# Designing a nanobody against a NUMOD4 motif-containing HNH endonuclease

The target is a NUMOD4 motif-containing HNH endonuclease from Lactobacillaceae, possibly a single domain of it: MIEQWKNITGFAGRYQVSSFGRVRSLDMFVNGKVRHGKILTNRSRSDGYQDVLLSYNGKQYRQKVHRLVAQAFVVNPDGLKEVNHKDEDKTNNAVENLEWCTRKYNNAYHGLLSRREPSVNIRVKALFNDKQK

The starting nanobody, numbered sequentially along its chain: QVQLQESGGGLVQPGGSLRLSCAASGDVPSISSVGWYRQSPGKQRELVATIFSTGSTYHVYSVKGRFTISRENAKNAWYLQMNSLKPEDTGVYYCHAYTFYEEESWGQGTQVTVSS

Predicted starting complex, target first:
Amino acid sequence: MIEQWKNITGFAGRYQVSSFGRVRSLDMFVNGKVRHGKILTNRSRSDGYQDVLLSYNGKQYRQKVHRLVAQAFVVNPDGLKEVNHKDEDKTNNAVENLEWCTRKYNNAYHGLLSRREPSVNIRVKALFNDKQK
Amino acid sequence: QVQLQESGGGLVQPGGSLRLSCAASGDVPSISSVGWYRQSPGKQRELVATIFSTGSTYHVYSVKGRFTISRENAKNAWYLQMNSLKPEDTGVYYCHAYTFYEEESWGQGTQVTVSS
């Protein structure tokens, strides 16, 4: 599989996200100097998701990596609001592991109050597949 | 890892033109920018022009309007079109690539000589 890169919307083309869940800044000319782009570090949050810190107009914005990947690479014709990790590994932000979903589906898939067994998650996924469309 | 090979240098009279070429191989998708640098005898290597992965360009003041950096994506090649050449443009011209992994690669250089 070949890693693909797309612009992150809302940052004037300064950042890109890849189909493998990497984020990079692009080279730019600022105040008579070249600012070289680079691969950014994905940082782990206490809730297990990864985020990255993006800058625009002197302000900093935390962006969850799985959402950036889904927004760039996963069609969302129904306007669903959340992004699910299919393998339940919140550090696996490859596009193949991501899907748009409802909050109800996402909560049932992963469990809010207790850890669920994989067999429970398979049953929950089957219950919601047609209704989520 | 990126490898660079320059070509197109030579001897030219003042007011003449040359086109330098830089062919890249290896991990070309990792390149974030390509630039041309030059080194005159007894001087330090200096930037001439840069093209970024976005397609934006920068040319130093002394070559603005005379030199143009460009890219041909299908060939993994970059060019420096040099018009209205002056004796002060004489030097060794180097292709330089910078990567998103903060790595640099240099070509071996090509001689440009502008004299009557």
């Amino acid at each position: 599989m070949i890693e693909q890169w797309k612009n992150i919307t809302g940052f004037a083309g300064r950042y890109q996200v890849s189909s493998f869940g990497r984020v990079r800044s692009l080279d730019m000319f600022v105040n008579g100097k070249v600012r070289h782009g680079k691969i950014l570090t994905n940082r782990s949050r206490s809730d297990g998701y990864q985020d990255v810190l993006l800058s625009y107009n002197g302000k900093q914005y935390r962006q969850k990596v799985h959402r950036l990947v889904a927004q760039a690479f996963v069609v969302n014709p129904d306007g669903l609001k959340e992004v699910n990790h299919k393998d339940e590994d919140k550090t696996n932000n490859a596009v193949e592991n991501l899907e748009w979903c409802t909050r109800k589906y996402n909560n049932a898939y992963h469990g809010l109050l207790s850890r669920r067994e994989p067999s429970v998650n398979i049953r929950v996924k089957a219950l919601f597949n047609d209704k989520q469309k | 890892q990126v490898q660079l090979q320059e070509s197109g240098g030579g001897l030219v009279q003042p007011g003449g033109s040359l086109r330098l070429s830089c062919a890249a191989s290896g991990d070309v998708p990792s390149i974030s920018s390509v630039g041309w640098y030059r080194q005159s005898p007894g001087k330090q290597r200096e930037l001439v022009a840069t093209i970024f992965s976005t397609g934006s360009t920068y040319h130093v003041y002394s070559v603005k309007g005379r030199f143009t950096i460009s890219r041909e994506n299908a060939k993994n090649a970059w060019y420096l079109q040099m018009n209205s050449l002056k004796p002060e443009d004489t030097g060794v011209y180097y292709c330089h690539a910078y990567t998103f992994y903060e790595e640099e690669s240099w070509g071996q250089g090509t001689q440009v000589t502008v004299s009557s």

Every structure here, and every gain, loss or neutral effect, is computed rather than measured.

## Step 1: E102G

What happens when Glu102 in the nanobody's CDR3 becomes glycine?

Result: E102G underperforms the starting design in silico. It removes a negative charge and loosens the backbone, but neither design has a reliable pose, so contacts cannot explain the drop. Glu102 stays.

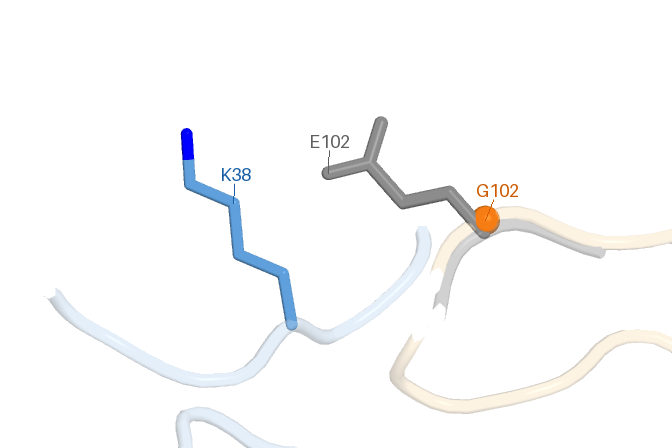
E102G beside target Lys38, with the old side chain in gray, the new one in orange and target residues in blue. Throughout, dashed lines are the polar contacts of just the one model drawn; a bond that most other predictions lack is treated as absent in the text.

## Step 2: Y58H

How does histidine compare with Tyr58 in CDR2?

Result: Predicted affinity increases, and Y58H becomes the running best. The complex now has a well-defined pose, in which His58 rests against Phe29 on a target strand. Histidine keeps an aromatic ring but is shorter than tyrosine, which may let it fit more easily.

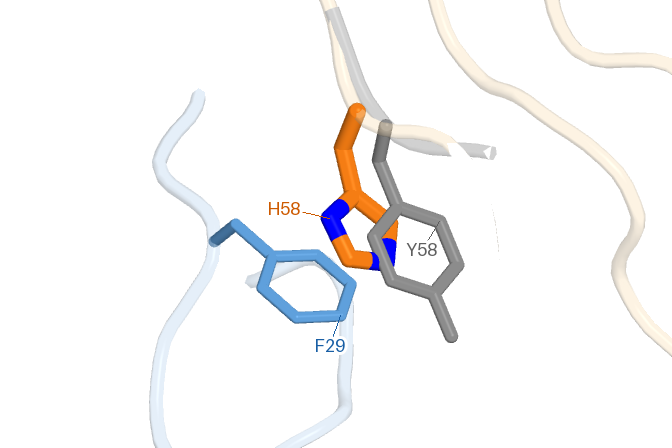
Y58H with target Phe29.

## Step 3: S53A, Y98R and F100D

What follows from combining S53A in CDR2 with Y98R and F100D in CDR3?

Result: Computed binding goes down sharply, and the pose becomes uncertain. In the running best, Ser53 only grazes target Leu26, and Tyr98 lies against target His36. Phe100 nestles among the target's Arg24, Leu26, Gly37, Lys38 and Ile39, and its backbone hydrogen-bonds to that of Ile39.

A short, charged aspartate would cover that surface poorly, making F100D a plausible culprit, though the three effects cannot be separated. None is kept.

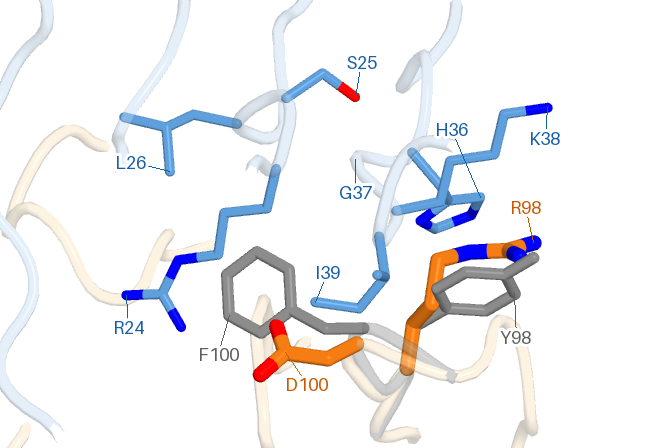
F100D and Y98R laid onto the earlier design's pose, near target Arg24, Leu26, His36, Lys38 and Ile39.

## Step 4: S32H

What does histidine do in place of Ser32 in CDR1?

Result: S32H is predicted to destabilize the complex severely. Ser32 hydrogen-bonds to Asp27 in a target loop, whereas the histidine variant has no dependable pose. The ring may be too bulky for this spot, and serine stays.

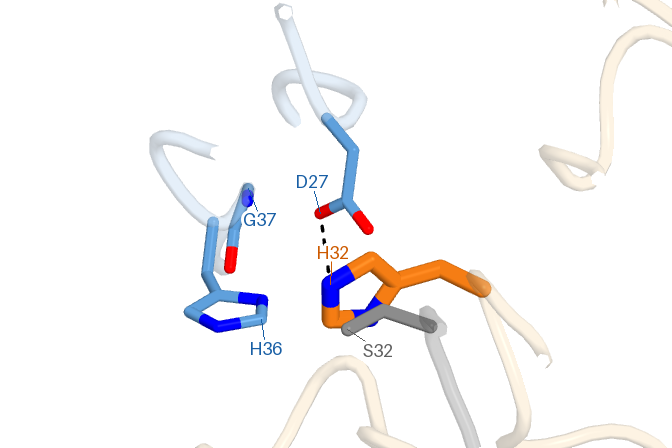
S32H near target Asp27, His36 and Gly37.

## Step 5: F52L

How does the design respond to leucine at Phe52 in CDR2?

Result: Predicted affinity rises substantially, and F52L joins the running best. Phe52 contacts target Asp27 and Val34, while Leu52 keeps both and also reaches Met28 and Phe29. Nearby, the nanobody's Ser53 gains hydrogen bonds with Asp27, and Ser33 switches its hydrogen bond from Asp27 to target His36.

Leucine is still hydrophobic but smaller and more flexible, which in this setting may let CDR2 settle closer to the target.

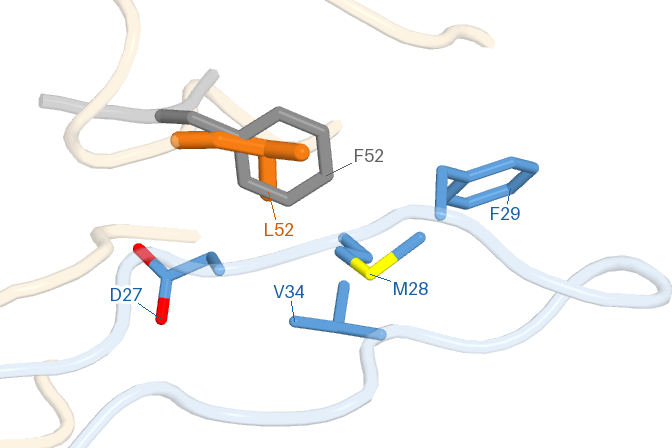
F52L with target Asp27, Met28, Phe29 and Val34.

## Step 6: Y98G

What is the effect of exchanging CDR3's Tyr98 for glycine?

Result: Y98G is predicted to stabilize the complex and is carried forward. Gly98 gives up nearly all of the tyrosine's contact with target His36. Elsewhere, the nanobody's Ser32 and Ser33 now press against target Asp27, and framework Leu47 meets target Phe29.

Ser32 and Ser53 each lose a hydrogen bond to Asp27, and Leu52 leaves target Val34. Removing the ring seems to allow a better overall seating despite these losses.

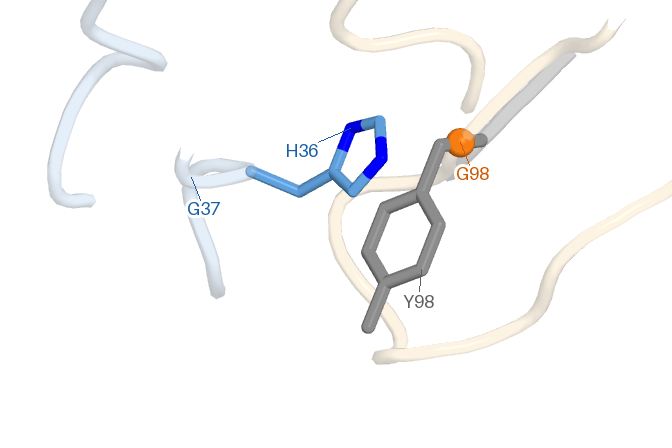
Y98G near target His36 and Gly37.

## Step 7: T54Y

What changes with tyrosine in place of Thr54 in CDR2?

Result: Predicted affinity is essentially unchanged. Thr54 just brushes target Leu26, whereas Tyr54 lies against Leu26 and Asp27 and hydrogen-bonds to the Asp27 backbone. Why the added contacts bring no gain is unclear, and the running best keeps threonine.

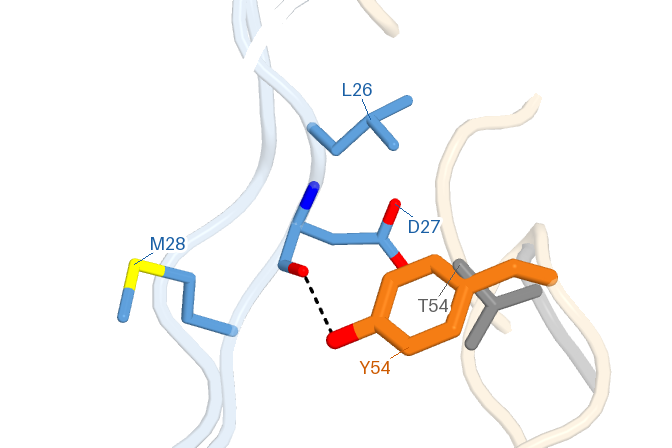
T54Y with target Leu26, Asp27 and Met28.

## Step 8: G98H

How does histidine fare at Gly98 in CDR3?

Result: Computed binding goes down, so Gly98 stays. His98 restores contact with target His36, and CDR2 picks up contacts with target Leu26, Asp27 and Val34. However, the nanobody's Ser32 and Ser33 no longer press on Asp27, and Leu47 leaves target Phe29. This largely reverses step 6, suggesting that a ring here interferes with that seating.

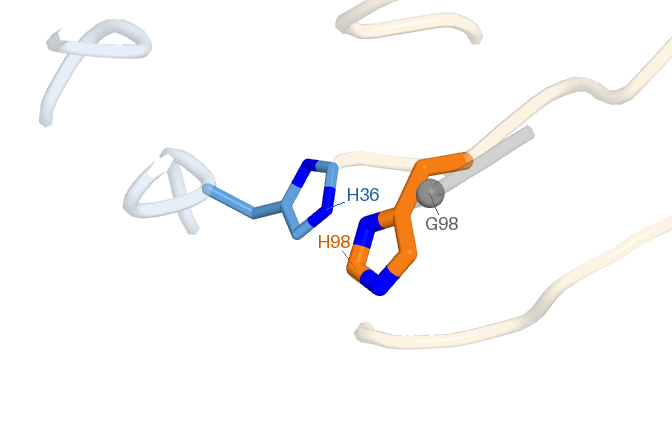
G98H with target His36.

## Step 9: L52F

What happens when Leu52 returns to phenylalanine, now alongside Gly98?

Result: Predicted affinity falls steeply. Leu52 sits against target Asp27 and Met28, while the phenylalanine variant cannot be placed with confidence. With these neighbors, the rigid ring appears harder to accommodate. Leucine stays.

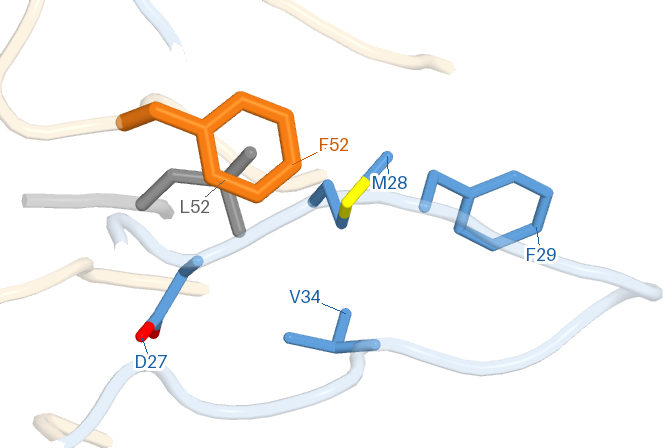
L52F near target Asp27, Met28, Phe29 and Val34.

## Step 10: S53N

How does asparagine compare with Ser53 in CDR2?

Result: S53N underperforms by a wide margin in silico and is dropped. Asn53 keeps serine's hydrogen bonds with target Asp27, adds one to its backbone, and leans on Leu26 and Asp27. The nanobody's Leu52 and Thr54 also gain contacts.

Meanwhile, Ser32 and Ser33 lose their packing against Asp27, although Ser32 regains a hydrogen bond to it. The larger amide may displace CDR1, but the contacts do not fully explain so large a loss.

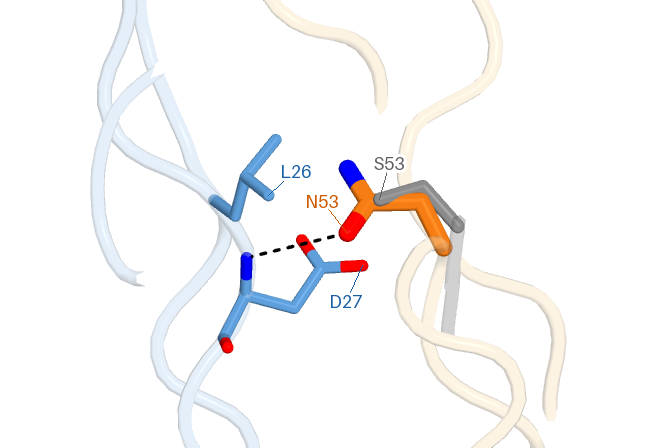
S53N with target Leu26 and Asp27.

## Step 11: S32G, T54Y and G98H

What comes of changing all three CDRs through S32G, T54Y and G98H?

Result: Computed binding holds about level, and the running best is unchanged. Gly32 loses serine's hydrogen bond to target His36 and most of its contact with Asp27. Tyr54 again meets target Leu26 and the Asp27 backbone, while His98 both rests on His36 and hydrogen-bonds to it.

The nanobody's Ser33 shifts its hydrogen bond from His36 to Asp27, and Leu52 gains target Phe29 and Val34 as Leu47 loses Phe29. Since G98H alone is unfavorable, the other two replacements appear to offset it.

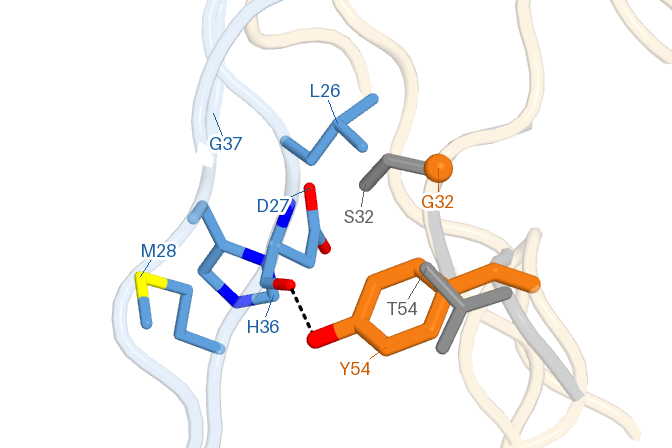
T54Y and S32G near target Leu26, Asp27, Met28 and His36.

## Step 12: H58W

What does tryptophan do in place of His58 in CDR2?

Result: Predicted affinity decreases markedly, so His58 stays. Both rings contact target Phe29, but with tryptophan the nanobody's Leu47 loses its own contact there. Together with step 2, this suggests that the site suits a compact ring better than a large one.

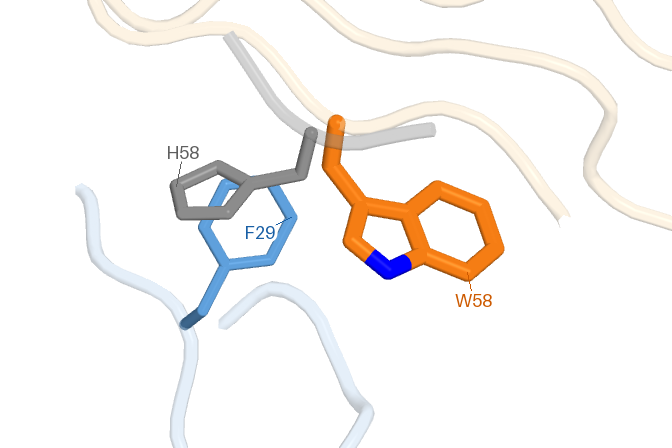
H58W with target Phe29.

## Step 13: S32G, L52F and T54Y

How do S32G, L52F and T54Y behave together?

Result: The combination outperforms the running best in silico, and all three are kept. Phe52 retains leucine's contacts with target Asp27 and Met28 and adds Phe29. Tyr54 covers target Leu26 and hydrogen-bonds to the Asp27 backbone.

Gly32 withdraws from Asp27 and target His36, while the nanobody's Ser33 trades its bond with His36 for backbone and side-chain hydrogen bonds to Asp27. Thr50 loses contact with Phe29, and Ser53 loses its backbone bond to Asp27.

L52F alone is strongly unfavorable and T54Y alone is neutral, so the gain seems to depend on the combination. Perhaps Gly32 lets the loops shift enough to admit the phenylalanine, though S32G is never tested alone.

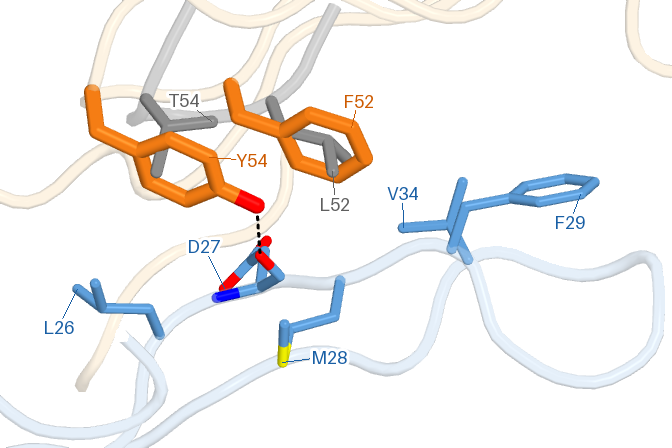
L52F and T54Y with target Leu26, Asp27, Met28, Phe29 and Val34.

## Step 14: T50S, Y54F and E102D

What follows from T50S and Y54F in CDR2 together with E102D in CDR3?

Result: These replacements are predicted to destabilize the complex greatly, leaving no reliable pose. Thr50 loses a methyl group where it meets target Val34. Tyr54 loses its hydroxyl, the likely source of its bond to the target's Asp27 backbone. Glu102, which lies against target Lys38, is shortened. Any of these could matter, and none is kept.

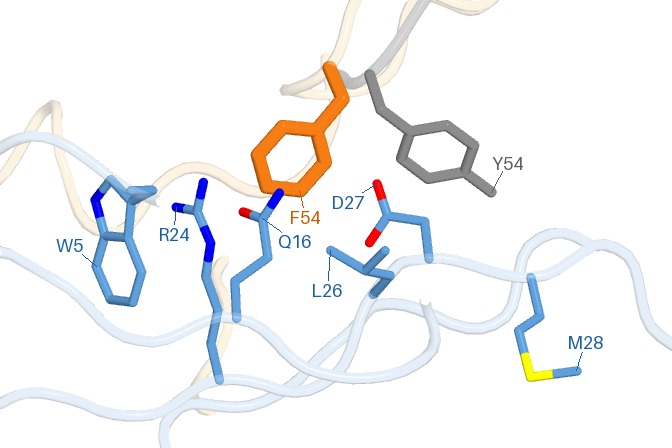
Y54F near target Arg24, Leu26, Asp27 and Met28.

## Step 15: F52W

How does tryptophan fare at Phe52 in CDR2?

Result: Predicted affinity falls sharply, and the pose is no longer well defined. Phe52 fits against target Asp27, Met28 and Phe29, where the larger double ring probably lacks room. Phenylalanine stays.

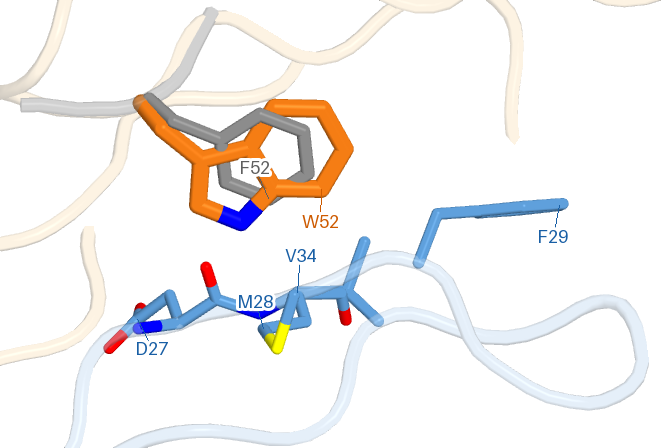
F52W laid onto the earlier design's pose, near target Asp27, Met28, Phe29 and Val34.

## The overall best design

The design from step 13 far outperforms the start in silico and has a confidently modelled interface. It carries S32G, T54Y, Y58H and Y98G, with position 52 back at its original phenylalanine.

Its sequence is: QVQLQESGGGLVQPGGSLRLSCAASGDVPSIGSVGWYRQSPGKQRELVATIFSYGSTHHVYSVKGRFTISRENAKNAWYLQMNSLKPEDTGVYYCHAGTFYEEESWGQGTQVTVSS

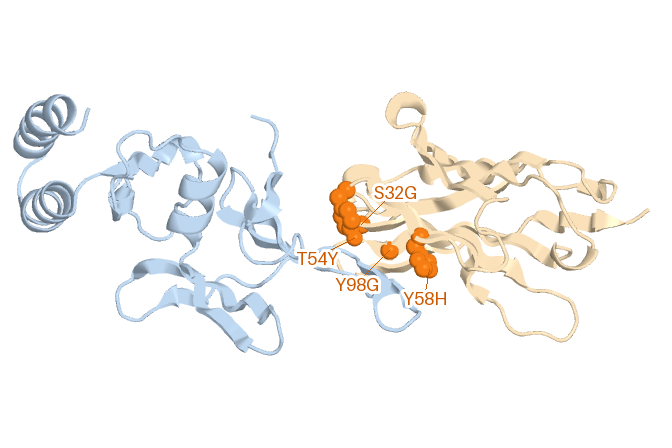
The final complex, with the target in pale blue, the nanobody in pale orange and the side chains that differ from the start as orange spheres.

## What does this target want from a binder?

The predictions favor a close fit around the target's Leu26 to Phe29. Its Asp27 takes hydrogen bonds from the nanobody's small, polar Ser33 and, at its backbone, from Tyr54, whose ring covers Leu26. Binder position 52 needs a hydrophobic side chain: leucine with Ser32 and Thr54, or phenylalanine with Gly32 and Tyr54. Leu47 and the compact His58 meet target Phe29, while Thr50 meets Val34.

CDR3 supplies a second patch. Phe100 lies across target Arg24, Leu26, Lys38 and Ile39, pairing its backbone with that of Ile39. Tyr101 hydrogen-bonds to target Arg22 and rests on Ile39, and Glu102 lies against Lys38. These roles rest mainly on modelled contacts, with little testing by single replacements.

The predictions also favor small residues at binder positions 32, 53 and 98, and disfavor histidine at 32, asparagine at 53 and tryptophan at 52 or 58. Extra contacts do not reliably raise predicted affinity, so each side chain is best judged together with its neighbors.